Binder mutations against a Frankiaceae DUF397 domain-containing protein

Target, a DUF397 domain-containing protein from Frankiaceae: MQQVPEYEEAPVYTDRQRRKPVLDGLSAVDLNWQHPAESNGAGGMCVEMAAVPGGIAIRDSSNPDVMLGCSAAEIDIFLRAVAGGEFNRFRLLADRA

Starting minibinder: MSQAEEVEDLLRRIEALQREAGDDEAVLDMLENFELFLETVRRGLYPPGISRFVVRYARVNIESIERKLARRRAQ

The predicted pose of the binder on its target:
């Protein structure tokens, strides 16, 4: 039997991987923030990610005290969707004439 | 070291850390999440730039956990 789905989505995530992080009580200065290498330009404004118990915190480096918490499953689904082209319309808006 | 070799090395280090962490749920949560991301890189399911970031992200955090647990042993 051959399955060659363009997307074979529906990964099975563990309960830990689906759990939303609790950000209350975490201090942003204590987290290990990382950003894409292309963001090393002047200005220093970038999207940053840090590992937290239960998931990932995301922030805008220019607004460092405001964090968005995502589960690992949410981030994995998002990154796979990027690979599958679901967000290409945002990149393709300039390619029509 | 190639990216594929580094992914395998990091996954082995996660297994060792899981054994050392005992019942430290915060560490176990983070390790299980890095395992997910590294396994997805192994399967080639992220774009290459994202894979490079994910591997670096996991490596930095795994090294941080290793240092934390090493300090505990030195107590």
């Amino acid at each position: 039997m051959q399955q060659v789905p363009e997307y074979e989505e529906a990964p099975v995530y563990t309960d830990r991987q689906r759990r939303k992080p609790v950000l209350d009580g975490l201090s942003a200065v204590d987290l290990n923030w990382q950003h894409p290498a292309e963001s090393n330009g002047a200005g220093g404004m970038c999207v940053e990610m840090a590992a937290v118990p239960g998931g990932i915190a995301i922030r805008d480096s220019s607004n460092p005290d405001v964090m968005l918490g995502c589960s690992a499953a949410e981030i994995d689904i998002f990154l796979r969707a990027v690979a599958g082209g679901e967000f290409n319309r945002f990149r393709l808006l300039a390619d029509r004439a | 070291m190639s990216q594929a070799e580094e992914v395998e090395d990091l996954l082995r280090r996660i297994e060792a850390l899981q054994r050392e962490a005992g019942d430290d749920e915060a560490v176990l949560d983070m390790l299980e999440n890095f395992e997910l991301f590294l396994e997805t890189v192994r399967r080639g399911l992220y774009p290459p730039g994202i894979s490079r970031f994910v591997v670096r992200y996991a490596r930095v955090n795994i090294e941080s956990i290793e240092r934390k647990l090493a300090r505990r042993r030195a107590q």

All structures and binding outcomes described here were predicted by computer, not measured.

The first mutant changed Y to M at position 46 of the binder, and predicted binding was much weaker. Sitting in the loop between helices 2 and 3, Y46 had hydrogen-bonded to the target's D76 and rested against L79 and R80. The mutant could not be placed reliably on the target. Methionine has neither the hydroxyl nor the ring, and either loss may have mattered. The starting design remained the current lead.

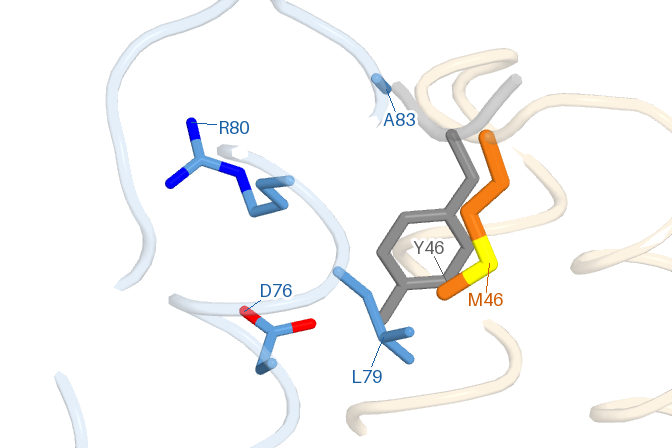
Y to M at position 46 with target D76, L79, R80 and A83; close-ups show the old side chain in gray, the new one in orange and target residues in blue. These views use one predicted model apiece and draw its polar contacts as dashes; a bond that most other predictions lack is treated as absent in the text.

Changing F to H at position 53, in helix 3, weakened the modelled interaction. The binder's F53 had lain against target Q34, H35 and M49, and with histidine the binding arrangement became uncertain. A smaller, more polar ring probably covered this patch less well. F53 stayed.

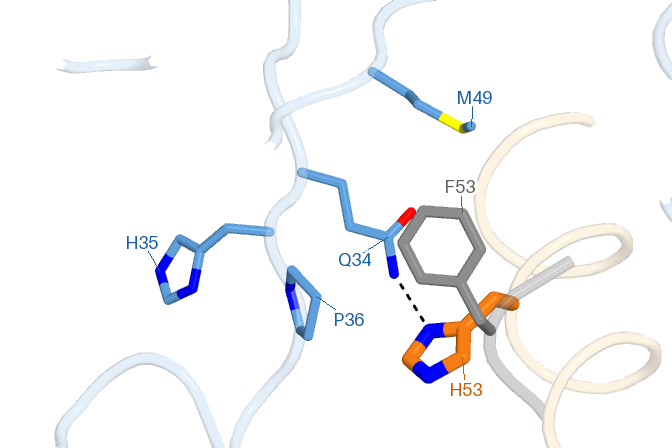
F to H at position 53, with target Q34, H35, P36 and M49.

With L to A at position 36, in helix 2, predicted binding was weaker. The leucine had reached the target's Y13, Q17, A72 and D76. No dependable complex emerged for the mutant, plausibly because a lone methyl group could not span those residues. The current lead kept L36.

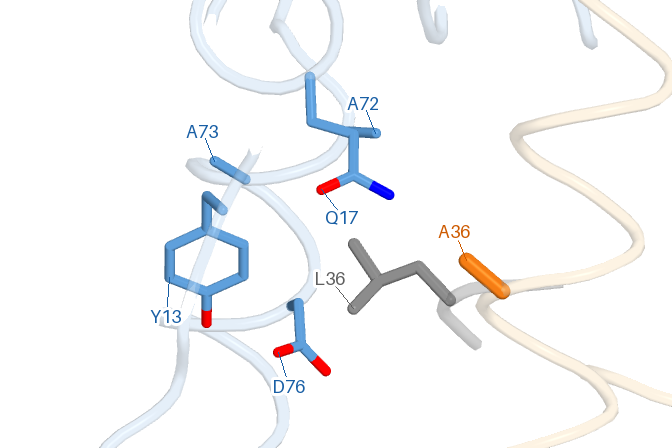
L to A at position 36, with target Y13, Q17, A72, A73 and D76.

D to S at position 29, in helix 2, made the modelled interaction stronger. The aspartate had formed salt bridges with target R16 and R19 and touched G54. Serine gave these up and hydrogen-bonded to the G54 backbone. A small hydroxyl side chain may have fitted that loop well enough to outweigh the salt bridges, which are often worth little when exposed to water. This mutant became the current lead.

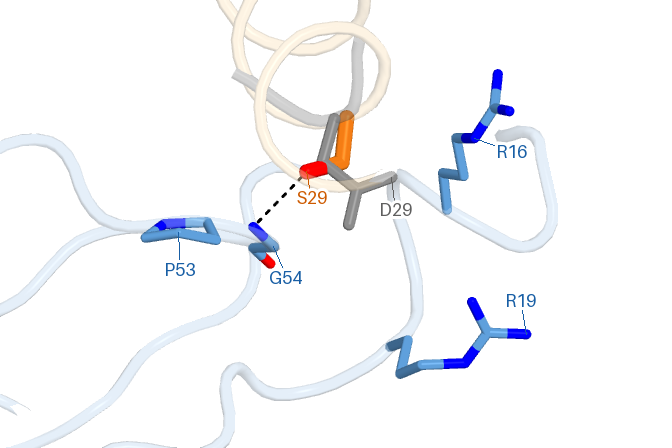
D to S at position 29, with target R16, R19, P53 and G54.

The next mutant combined L to F at position 28 with R to M at position 56, and predicted binding was far weaker. The binder's L28, in helix 2, had only grazed target R16, while its R56, in helix 3, had hydrogen-bonded to the backbone of target H35. Methionine cannot make that bond, but with two mutations and no trustworthy placement the cause remained open. Neither was kept.

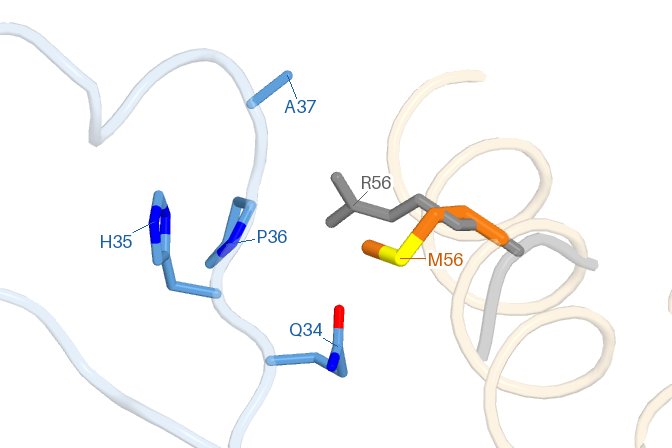
R to M at position 56, with target Q34, H35, P36 and A37.

The modelled interaction got much weaker with F to M at position 37. From helix 2, F37 had nestled among the target's I56, A72, I75 and D76, and the mutant had no well-defined position on the target. Since methionine is also hydrophobic, the site seemed to need the shape of a flat, rigid ring. F37 was retained.

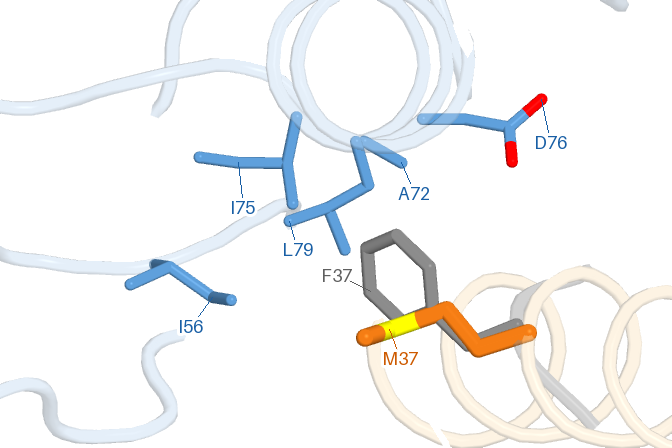
F to M at position 37, with target I56, A72, I75, D76 and L79.

Together, M to W at position 30 and F to L at position 34, both in helix 2, left predicted binding about the same. M30 had covered target A51, V52 and P53, whereas tryptophan touched only A51. L34 lost the phenylalanine's contact with A51. The binder's A26 also left target P53, and S29 lost its bond to G54. These losses do not explain the unchanged outcome, and the current lead stood.

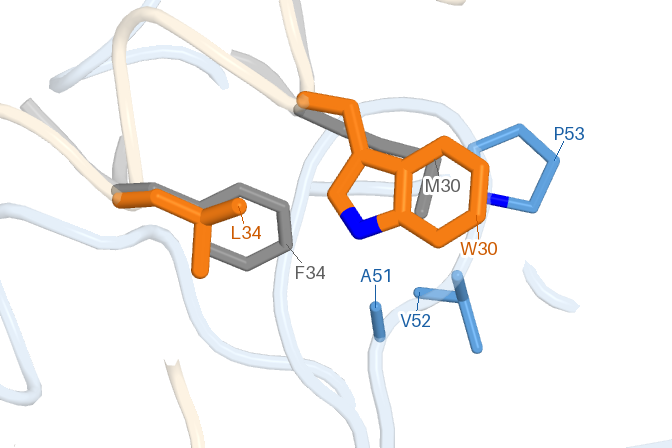
M to W at position 30 and F to L at position 34, with target A51, V52 and P53.

F to H at position 37 gave weaker predicted binding. Histidine still lay against target A72, I75 and D76 and added a hydrogen bond to the A72 backbone, but no longer reached I56. Elsewhere, the binder's V60 met target N32. Keeping a ring may explain why the loss was milder than with methionine, although a polar ring apparently suited this largely hydrophobic site less than phenylalanine did. The mutation was dropped.

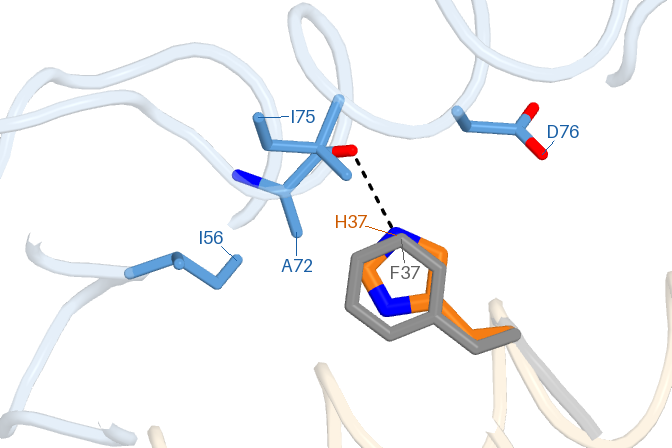
F to H at position 37, with target I56, A72, I75 and D76.

After M to K at position 30, the modelled interaction was far weaker. Lysine touched the same target residues as methionine, A51, V52 and P53, while the binder's E32 lost its backbone hydrogen bond to Q17 and I50 lost contact with V82. The likely cost was a positive charge held against a nonpolar patch, which similar packing could not offset. M30 stayed.

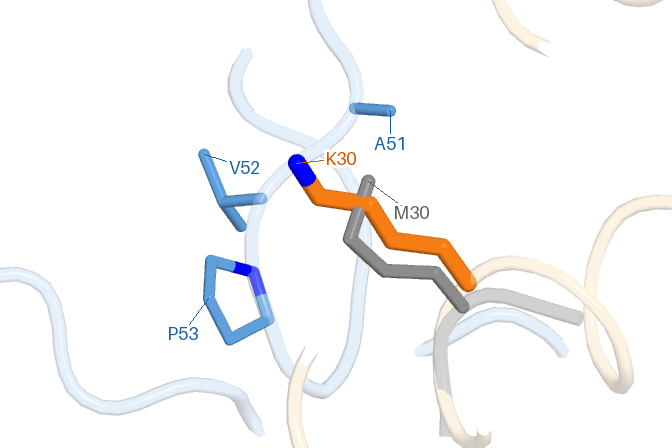
M to K at position 30, with target A51, V52 and P53.

Predicted binding weakened with F to A at position 53. In the current lead, F53 lay across target Q34, H35, P36 and M49, and alanine made no lasting contact. The binder's Y57 gained packing and a hydrogen bond to the backbone at target N32, and its R43 moved away from the like-charged R80, but these shifts apparently did not make up for the ring. The mutant was set aside.

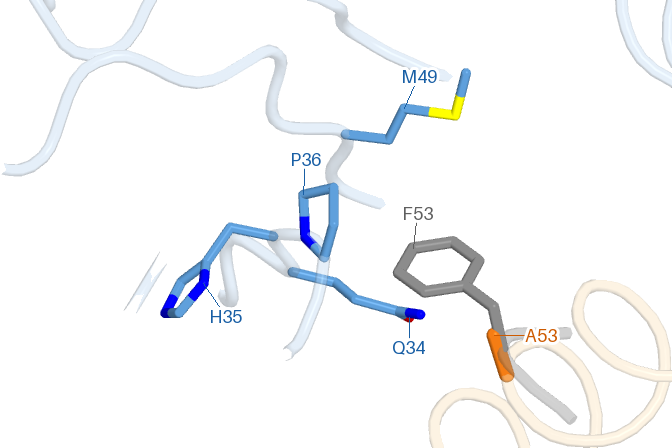
F to A at position 53, with target Q34, H35, P36 and M49.

Pairing F to R at position 37 with F to Q at position 53 made the modelled interaction much weaker. The mutant could not be positioned with any certainty. It had traded the ring beside target I56 and I75 for a charged chain, and the ring beside P36 and M49 for a polar one. Either could have been responsible, and both phenylalanines were kept.

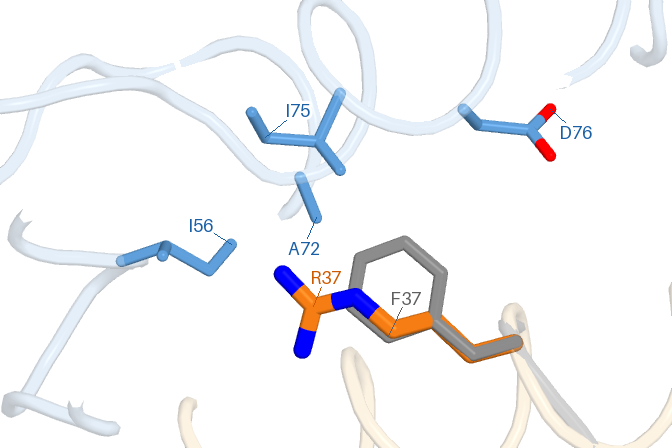
F to R at position 37, with the mutant overlaid on the earlier design's pose and target I56, A72, I75 and D76 drawn.

For F to T at position 53, predicted binding was much weaker. Threonine held none of the ring's contacts with target Q34, H35, P36 and M49. It was probably too short, and its branching near the backbone is unfavorable in helices, which might explain why it fared worse than alanine. The current lead was unchanged.

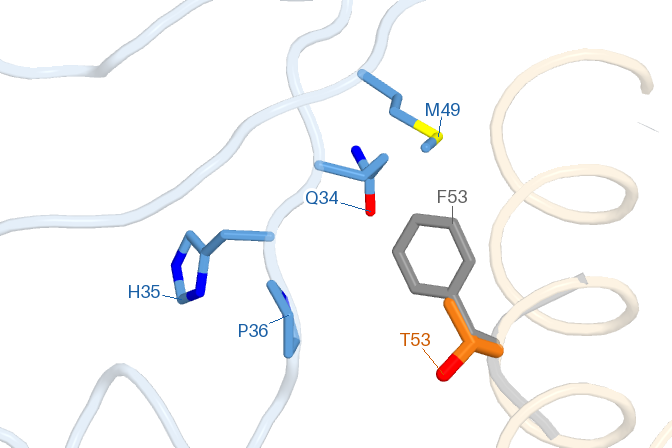
F to T at position 53, with target Q34, H35, P36 and M49.

S to N at position 29 weakened the modelled interaction. Asparagine leaned on target R16 and G54 but lacked serine's hydrogen bond to the G54 backbone. The similarly sized aspartate had lacked it too, suggesting that the shorter serine placed its donor better. S29 remained.

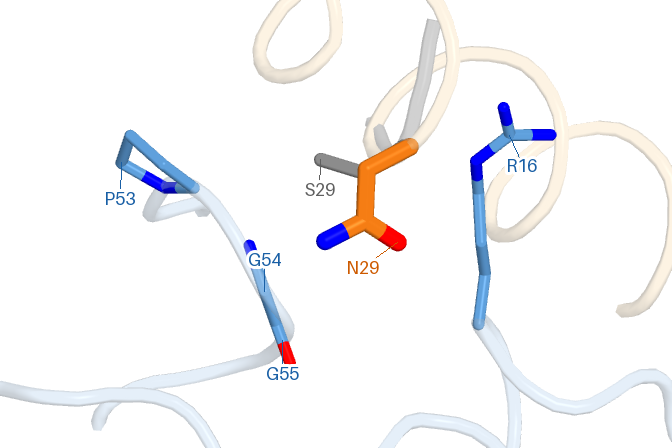
S to N at position 29, with target R16, P53, G54 and G55.

Predicted binding became far weaker with L to V at position 36, and no reliable complex was obtained. Like alanine, valine probably fell short of leucine's reach across target Y13, Q17, A72 and D76. Its poorer fit to a helix may account for the larger loss. L36 was kept.

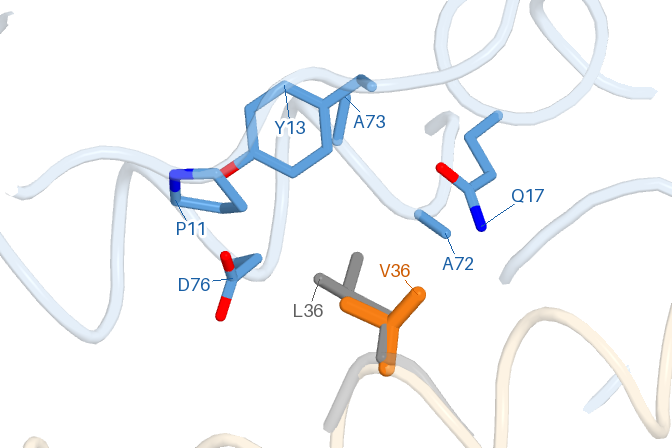
L to V at position 36, with target P11, Y13, Q17, A72, A73 and D76.

With N to D at position 33, in helix 2, the modelled interaction got stronger. Asparagine had only touched target A72. Aspartate kept that contact and added a salt bridge to R16 and a hydrogen bond to Q17. The binder's S29 also gained packing and a backbone hydrogen bond with R16, while E25 lost its salt bridge to it, and E32 lost its R16 packing and its bond to T14. Position 33 appeared to be a good place to meet the arginine's charge, and this mutant became the current lead.

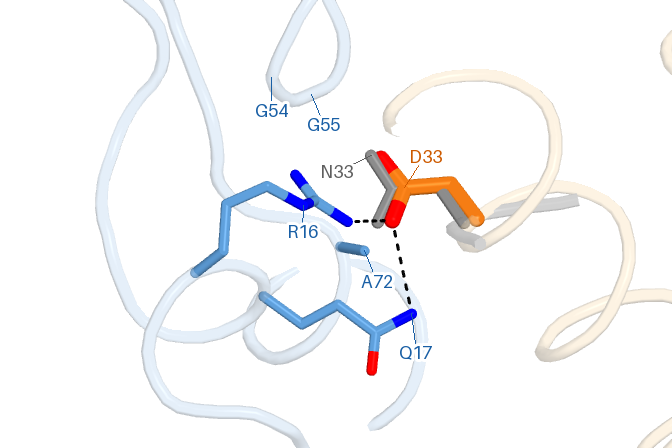
N to D at position 33, with target R16, Q17, G54, G55 and A72.

E to D at position 32 together with P to A at position 47 gave stronger predicted binding. In helix 2, the shorter D32 kept the salt bridge to target R16 and now packed against it, with a side-chain hydrogen bond to Q17 replacing a backbone one. The binder's D33 traded its Q17 bond for one to the G55 backbone, and S29 lost its backbone bond to R16. In the loop, P47 had rested on target V82 and A83, whereas alanine only brushed A83. Neither mutation was tried alone, so the gain belonged to the pair, and both entered the current lead.

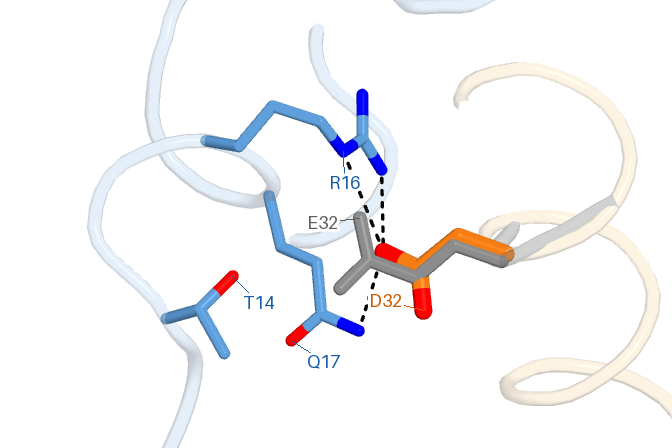
E to D at position 32, with target T14, R16 and Q17.

The modelled interaction was weaker with F to N at position 53 plus Y to D at position 57, both in helix 3. Asparagine made no consistent contact. Y57 had lain along target Q34, M49, A50 and A51 and hydrogen-bonded to the A51 backbone, but aspartate reached only Q34, which the binder's V60 no longer touched. Losing aromatic coverage was the likely cause, though each mutation's share was unknown. Neither was carried forward.

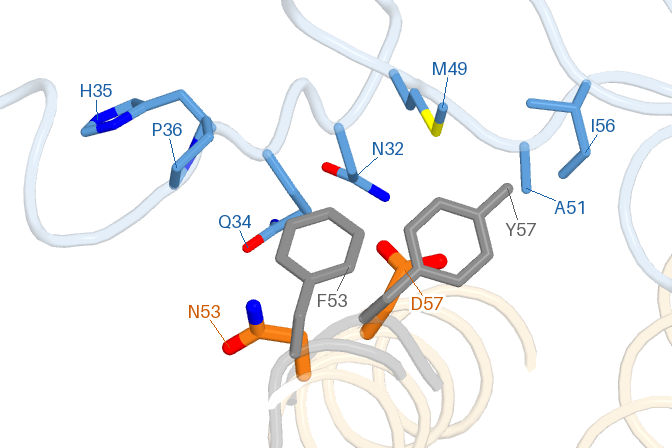
Y to D at position 57 and F to N at position 53, with target N32, Q34, H35, P36, M49, A51 and I56.

Reverting D to N at position 33 weakened predicted binding. Asparagine kept only the contact with target A72, losing the R16 salt bridge and the bond to the G55 backbone. The binder's D32 and S29 also lost their salt bridge and packing, respectively, with R16. The return of E25's salt bridge and of contacts with target T14 and Q17 did not compensate. This again pointed to the value of a negative charge here, and D33 stayed.

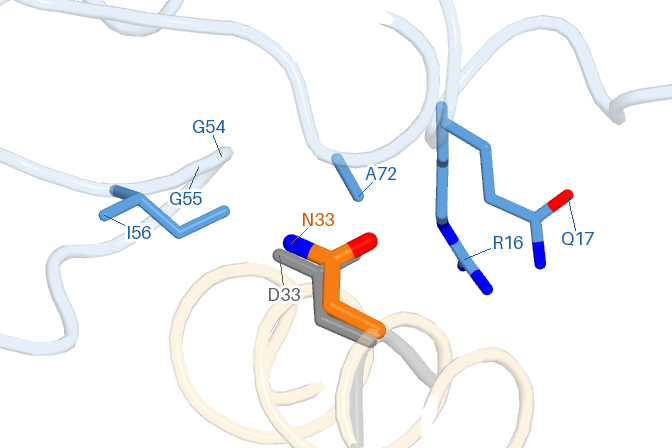
D to N at position 33, with target R16, Q17, G54, G55, I56 and A72.

F to S at position 37 made the modelled interaction far weaker, with no credible placement on the target. A small polar side chain presumably left the space among target I56, A72, I75 and D76 unfilled. The current lead kept F37.

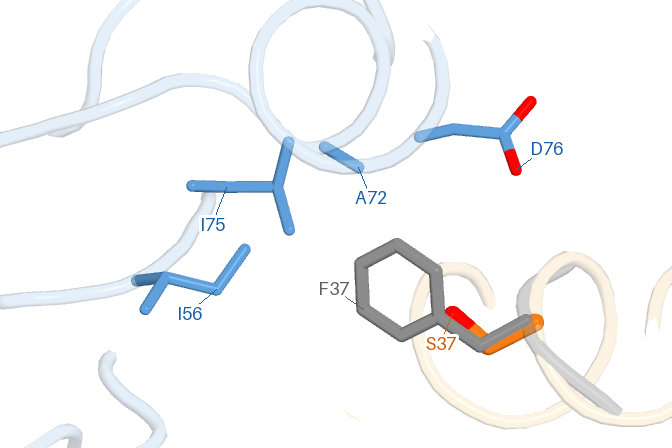
F to S at position 37, with the mutant overlaid on the earlier design's pose and target I56, A72, I75 and D76 drawn.

The best design overall carried D to S at position 29, E to D at position 32, N to D at position 33 and P to A at position 47. Its interface was modelled with confidence, and its predicted binding was far stronger than the starting design's.

Final sequence: MSQAEEVEDLLRRIEALQREAGDDEAVLSMLDDFELFLETVRRGLYAPGISRFVVRYARVNIESIERKLARRRAQ

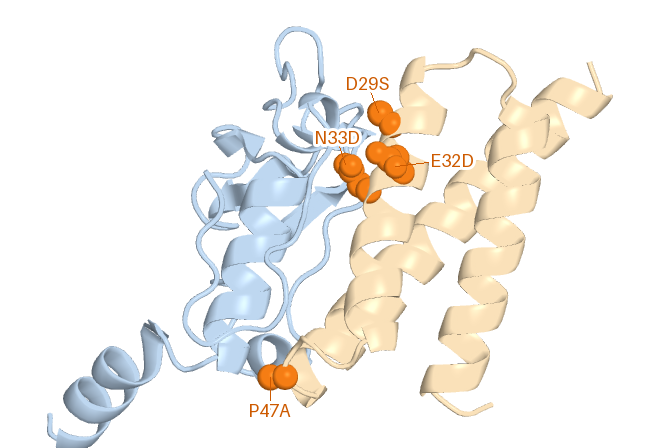
The whole final complex, with the target in pale blue, the binder in pale orange and side chains that differ from the start as orange spheres.

Against this target, the predictions favored a hydrophobic and aromatic core on the binder: F37 against target I56, A72 and I75, F53 across Q34 to P36 and M49, L36 reaching Y13 and A72, and Y46 bonding to D76 while lying on L79 and R80. Position 30 suited an uncharged, hydrophobic side chain over target A51 to P53. The binder's R56 and Y57 bonded to the target backbone and seem worth preserving, although each was changed only alongside another mutation.

Around target R16, G54 and G55, the predictions favored short, well-placed polar side chains: serine at binder position 29 and aspartate at 33, with aspartate at 32 supported only in combination with alanine at 47. They disfavored lysine at 30, aspartate or asparagine at 29, a shorter side chain at 36, methionine at 46, and every replacement tried for the phenylalanines at 37 and 53.